The target was a putative zinc ribbon domain-containing protein from Bacteroidota.

Target sequence: MENQSKICQSCGMPLDKDPNKGGTNADNSKSDKYCSFCFKDGVFFDEGISLKEKIEKNILIAVERMNIPESQARQMAESILPNLERWKQ

Starting nanobody, numbered sequentially along the chain: QLQLQESGPGLVKPSETLSLTCTVSGGSDYYVYSYSSWIRQPPGKGLEWIGHILHNGDTNYNPSLENRVTISVDTSKNQFSLKLSSVTAADTAVYYCARKDGSPLPGESLVYRGQGTLVTVSS

All structures and binding effects described here were predicted by computation, not measured.

## Mutant 1: L105I

The change L105I, in the binder's CDR3, gave a poorer predicted binder than the starting design, which remained the current lead. Isoleucine kept the side chain hydrophobic but moved its branch nearer the backbone. Neither design could be placed reliably on the target, so no contact explained the loss.

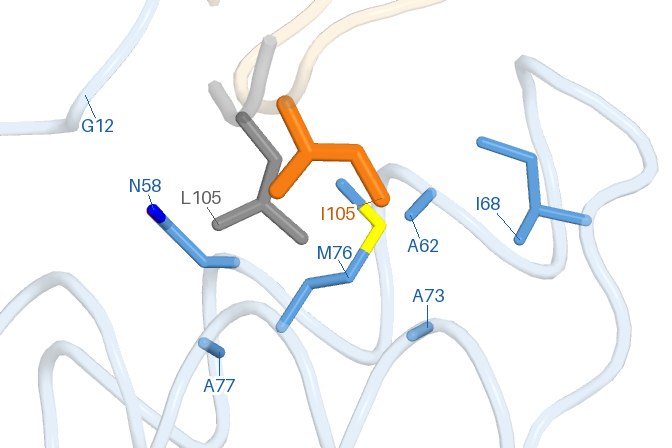
L105I near target residues N58, M76 and A77, with the old side chain in gray, the new one in orange and the target's residues in blue. Here and below, any dashes link polar atoms that lie close in one sampled model; the text counts only contacts that most of the models share.

## Mutant 2: Y112R

The predicted effect of Y112R, in CDR3, was neutral, and the change was not kept. An aromatic ring gave way to a flexible, positively charged side chain, but the binding mode was uncertain with either residue.

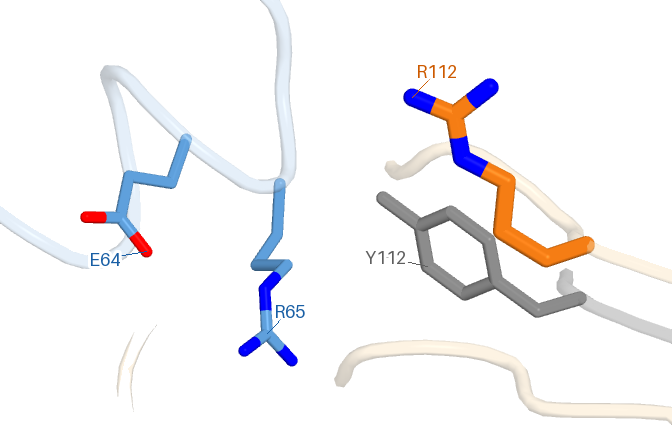
Y112R with target residues E64 and R65.

## Mutant 3: H52Q

H52Q, in CDR2, left predicted binding about the same and was set aside. Glutamine offered hydrogen-bonding groups without the histidine ring. The modelled complex remained too doubtful to assign a partner to either side chain.

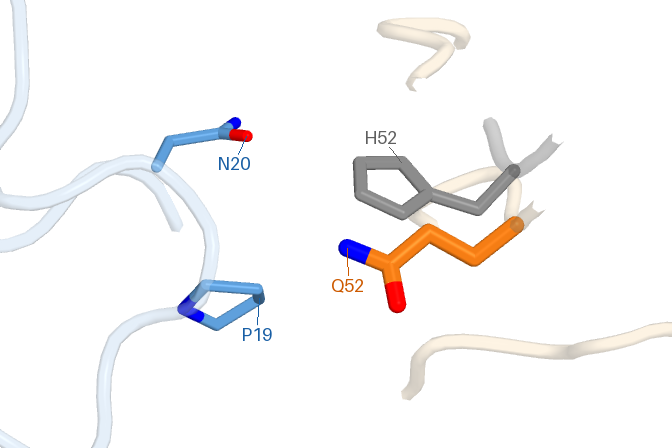
H52Q beside target residues P19 and N20.

## Mutant 4: L54D

With L54D in CDR2, the nanobody was a poorer predicted binder than the current lead. Replacing a hydrophobic side chain with a carboxylate may have made this surface harder to bury, although neither design had a dependable pose to support that reading.

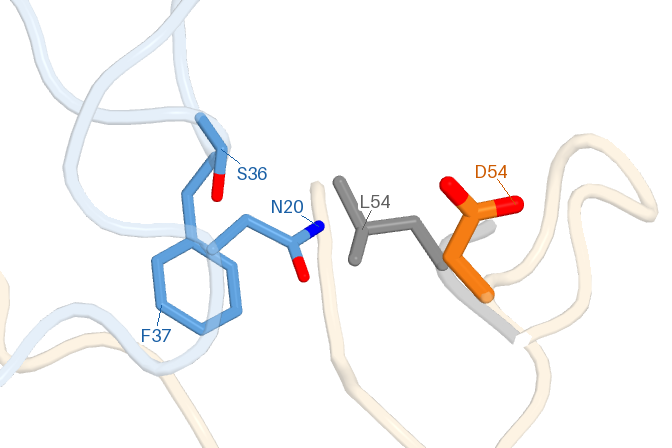
L54D with target residues N20, S36 and F37.

## Mutant 5: S34K

The CDR1 change S34K had a negative predicted effect and was dropped. Lysine added both length and positive charge. Because the binder's placement was unresolved before and after, the loss could not be traced to either property.

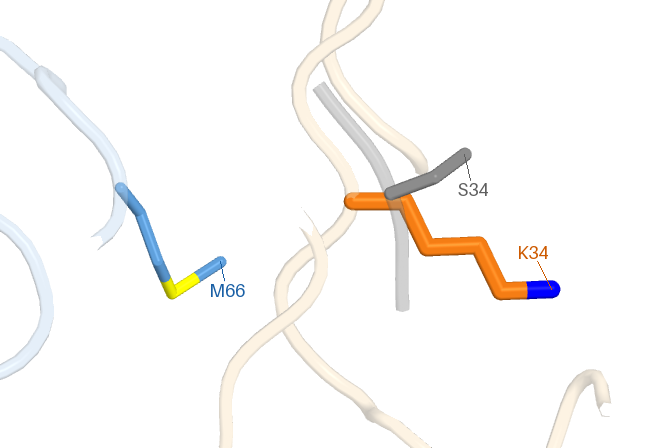
S34K near target M66, with the old binder laid onto the new pose.

## Mutant 6: S103R

S103R, in CDR3, produced a poorer predicted binder, leaving the starting design as the current lead. A long, charged side chain replaced a small polar one, but there were no trustworthy contacts from which to infer a cause.

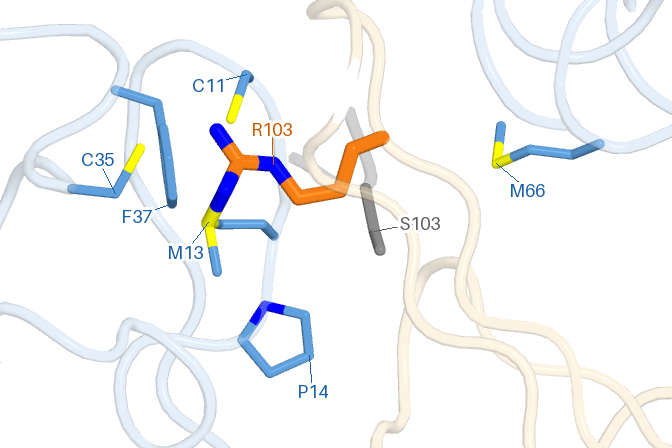
S103R among target residues C11, M13, F37 and M66.

## Mutant 7: V32D

V32D, in CDR1, gave a better predicted binder, which became the current lead. Whereas the valine design had no reliable placement, the mutant adopted a defined pose in which binder D32 formed a salt bridge with target K57. Pairing these opposite charges plausibly helped to orient the loop on the target helix.

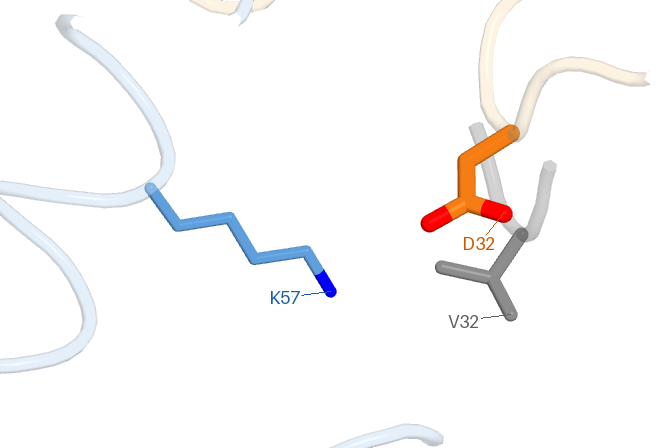
V32D with target residue K57.

## Mutant 8: L54W

Against the current lead, now carrying V32D, the predicted effect of L54W was negative. The CDR2 leucine had rested on target N20, S36 and F37, whereas tryptophan lay against K40 and F45. Contacts formed elsewhere, including a salt bridge from binder D101 to target R65, but binder Y33 lost target M13, and binder Y35 and H52 lost target P19. The bulky ring appeared to shift the interface unfavorably.

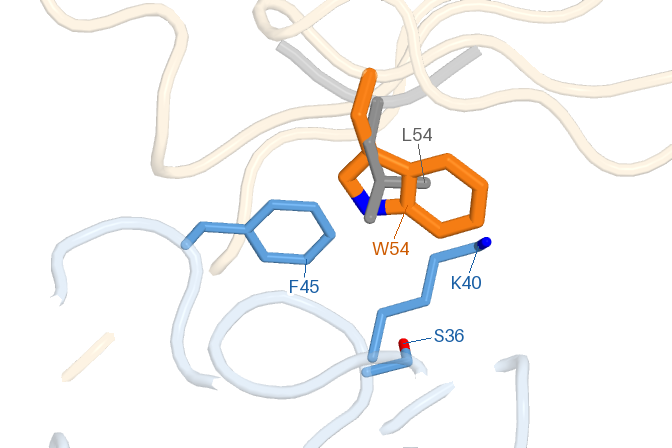
L54W with target residues S36, K40 and F45, the old binder being laid onto the new pose.

## Mutant 9: L105I

Repeated in the V32D background, L105I made no appreciable difference to predicted binding and was not retained. Leucine had touched target N58, M76 and A77, of which isoleucine kept only M76. Neighboring binder P106 exchanged target I80 for P14. This pose apparently tolerated the differently branched side chain without benefiting from it.

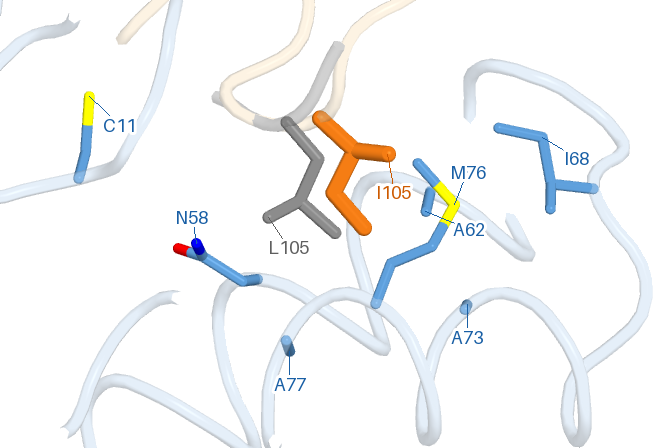
L105I among target residues N58, I68, M76 and A77.

## Mutant 10: Y33L

Y33L, in CDR1, made the nanobody a poorer predicted binder. The tyrosine had nestled against target C11, M13, F37 and I61, and the leucine mutant could no longer be positioned with confidence. Hydrophobicity alone seemed insufficient for this patch, which may require the reach and flat face of a ring.

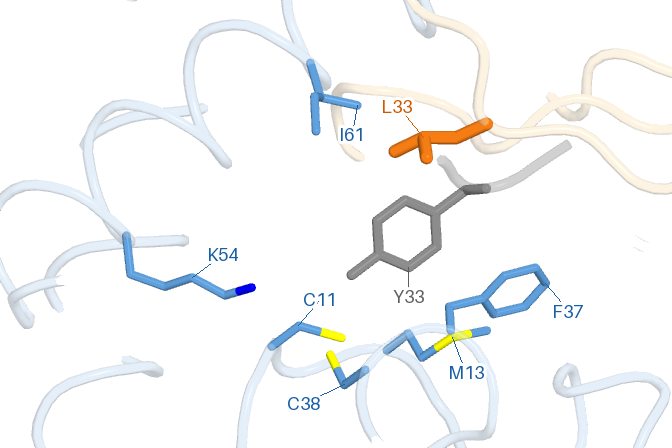
Y33L with target residues C11, M13, F37 and I61, the mutant being laid onto the earlier design's pose.

## Mutant 11: E108Q

Predicted binding was essentially unchanged by E108Q in CDR3, so the current lead stood. Glutamate and glutamine each only grazed target M66. Removing the charge while keeping a polar side chain of similar shape appeared to offer that methionine nothing more.

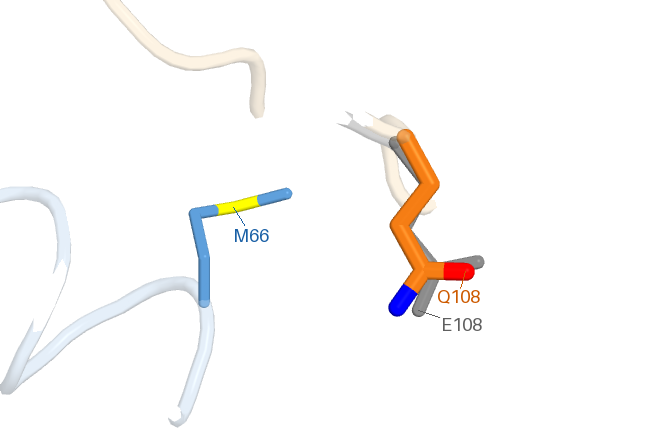
E108Q beside target residue M66.

## Mutant 12: Y33I

The predicted effect of Y33I was negative. As with leucine, removing the ring that lay on target C11, M13, F37 and I61 left the complex without a reliable pose. The two aliphatic replacements together suggested a need for tyrosine's shape or its hydroxyl, without distinguishing between them.

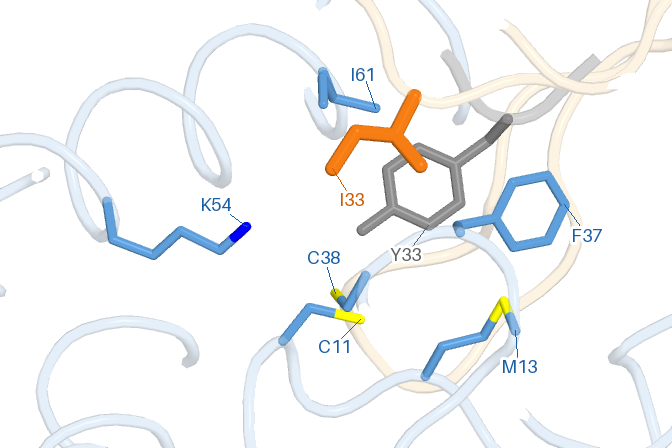
Y33I among target residues C11, M13, F37 and I61.

## Mutant 13: P104F

A poorer predicted binder resulted from P104F in CDR3. Proline had fitted against target C11, N58 and I61, and its backbone had hydrogen-bonded to that of target M13. With phenylalanine the placement became uncertain, perhaps because the ring was too large or because the loop lost proline's conformational restraint.

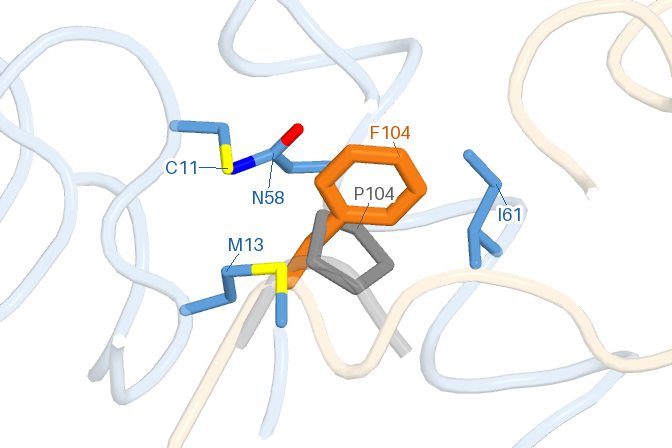
P104F with target residues C11, M13, N58 and I61.

## Mutant 14: E108M

E108M gave a far better predicted binder and joined V32D in the current lead. Where glutamate had merely brushed target M66, methionine packed against both M66 and I68. CDR3 also resettled: binder L105 gained target G12 and I80, while binder P104 came to rest on target M13, losing its backbone hydrogen bond there and its contacts with N58 and I61. Since glutamine had made no difference at position 108, the gain probably reflected added nonpolar packing more than the loss of charge.

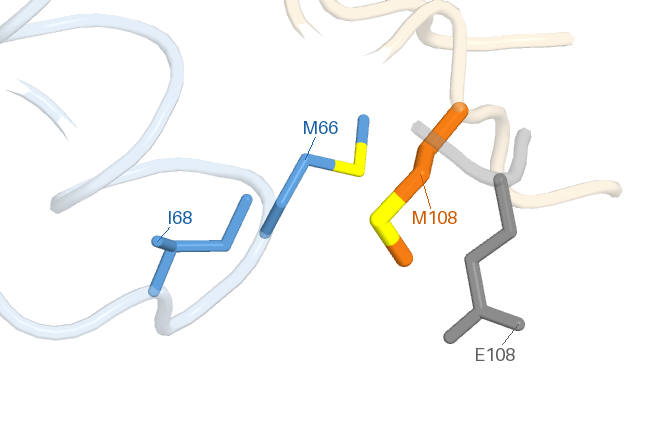
E108M beside target residues M66 and I68.

## Mutant 15: P104M

The predicted effect of P104M was strongly negative. In the current lead, proline sat against target C11 and M13, whereas the methionine mutant had no dependable binding mode. Both a flexible and an aromatic hydrophobic residue had now fared worse here, suggesting that proline's compact shape or backbone constraint mattered.

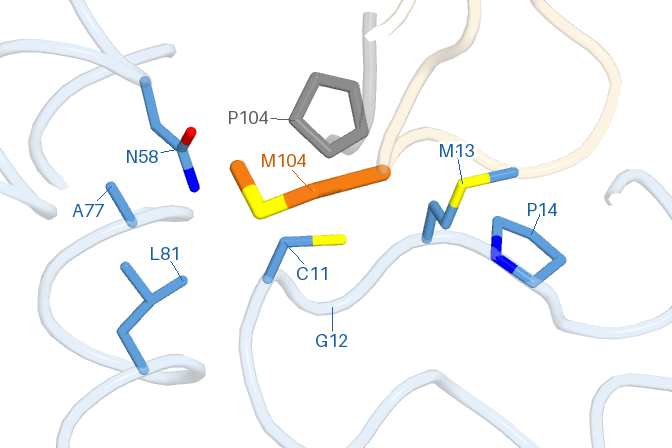
P104M among target residues C11, G12, M13 and N58.

## Mutant 16: Y31A

Y31A, in CDR1, was neutral for predicted binding and was not carried forward. Tyrosine had leaned on target I61 and R65, while alanine scarcely reached R65. Binder Y30 gained contact with target L60, and backbone hydrogen bonds to target R65 formed from binder Y30 and D32 in place of one from D29. These adjustments may have offset the missing ring.

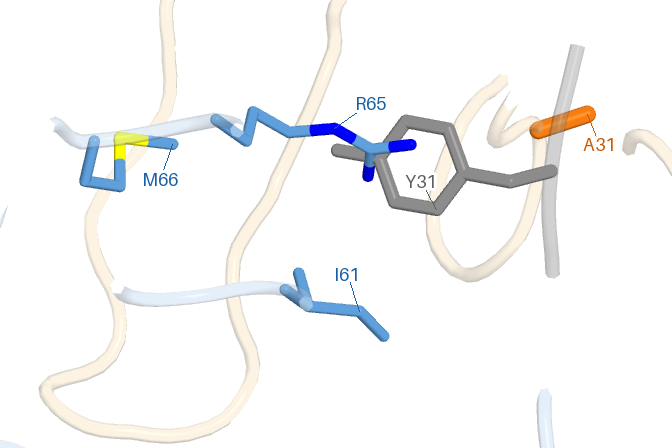
Y31A with target residues I61, R65 and M66.

## Mutant 17: S103F

The S103F mutant was a poorer predicted binder than the current lead. Serine had contacted target M66, and phenylalanine extended this to I61 and R65. Binder Y33 gained a hydrogen bond to target K54, binder D101 a salt bridge with target R65, and binder L105 a contact with target L81. Binder D29 lost its backbone hydrogen bond to target R65. These differences, mostly gains, did not explain the outcome.

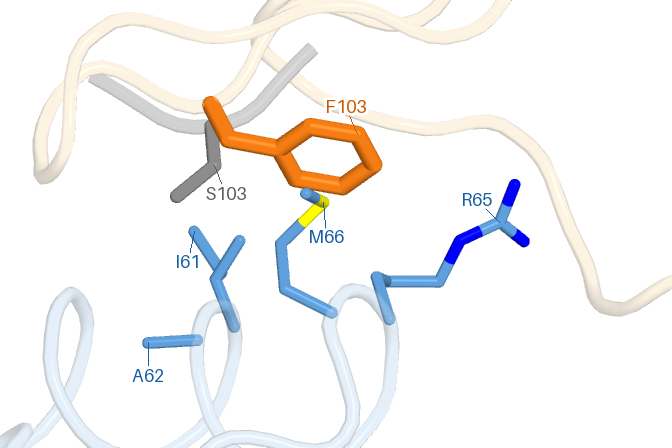
S103F beside target residues I61, A62, R65 and M66.

## Mutant 18: Y31S

For Y31S, the predicted effect was negative. Serine kept the contact with target R65 but lost I61. Binder P104 also shifted, trading its packing on target M13 for a backbone hydrogen bond there and contacts with target N58 and I61. Because alanine had been tolerated, loss of the ring was an incomplete explanation; serine's polarity may have suited the site less well.

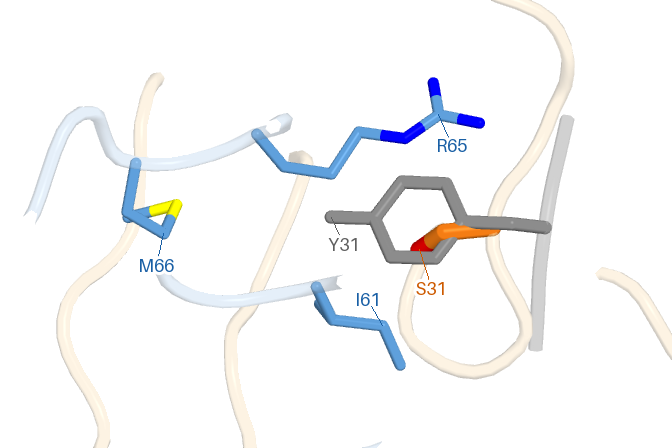
Y31S with target residues I61, R65 and M66.

## Mutant 19: G102I

G102I, in CDR3, had a positive predicted effect and was added to the current lead. Glycine had made only glancing contact with target I61 and M66. Isoleucine instead packed against target M13 and F37, and its backbone hydrogen-bonded to target R65. That arginine also gained backbone hydrogen bonds from binder D32 and Y33 and a contact with binder D101, while losing its bond to binder D29. Binder Y31 and Y35 parted from target I61 and F37, respectively. Covering a hydrophobic patch and reorganizing around the arginine probably outweighed these losses.

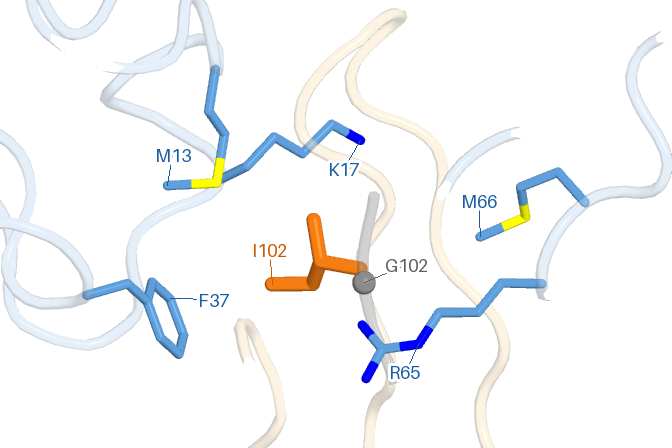
G102I among target residues M13, F37, R65 and M66.

## The resulting design and its interface

The best design overall combined V32D, E108M and G102I. It was a far better predicted binder than the starting nanobody, and its interface was modelled with moderate confidence.

Final sequence: QLQLQESGPGLVKPSETLSLTCTVSGGSDYYDYSYSSWIRQPPGKGLEWIGHILHNGDTNYNPSLENRVTISVDTSKNQFSLKLSSVTAADTAVYYCARKDISPLPGMSLVYRGQGTLVTVSS

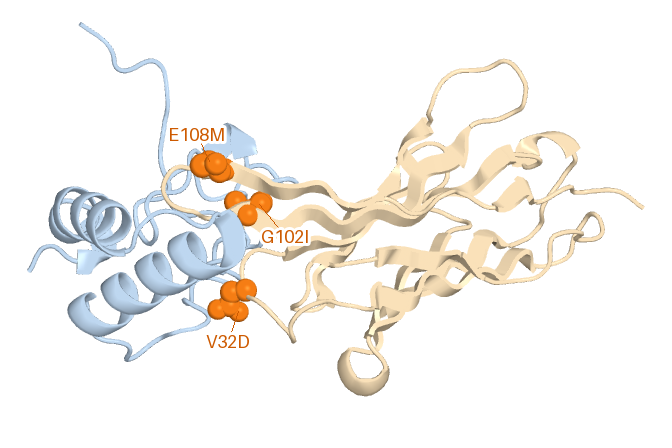
The whole final complex, with the target in pale blue, the binder in pale orange and the side chains that differ from the start as orange spheres.

The predictions favored a largely hydrophobic CDR3 against the target's methionine-rich surface. Binder I102 covered target M13 and F37, and binder M108 and L110 met target M66. Binder P104 fitted against target C11, M13 and I61, while binder L105 and P106 reached the target helix bearing M76, A77, I80 and L81.

In CDR1, they favored tyrosine at position 33, which packed against target C11, F37, C38 and I61 and hydrogen-bonded to K54. Aspartate was preferred to valine at position 32, although its salt bridge with target K57 was absent from the final model. Target R65 formed a polar hub, bonding to binder S34 and the backbones of D32, Y33 and I102, with binder R99 a potentially repulsive neighbor. In CDR2, binder L54 lay on target S36 and F37, and binder D58 paired with target K40.

The predictions argued against aliphatic replacements for binder Y33, larger residues at P104 or S103, aspartate or tryptophan at L54, lysine at S34 and serine at Y31. Extra contacts alone did not ensure better predicted binding. The favored binder kept Y33 and P104, carried an acidic residue at position 32, and placed nonpolar side chains at positions 102 and 108.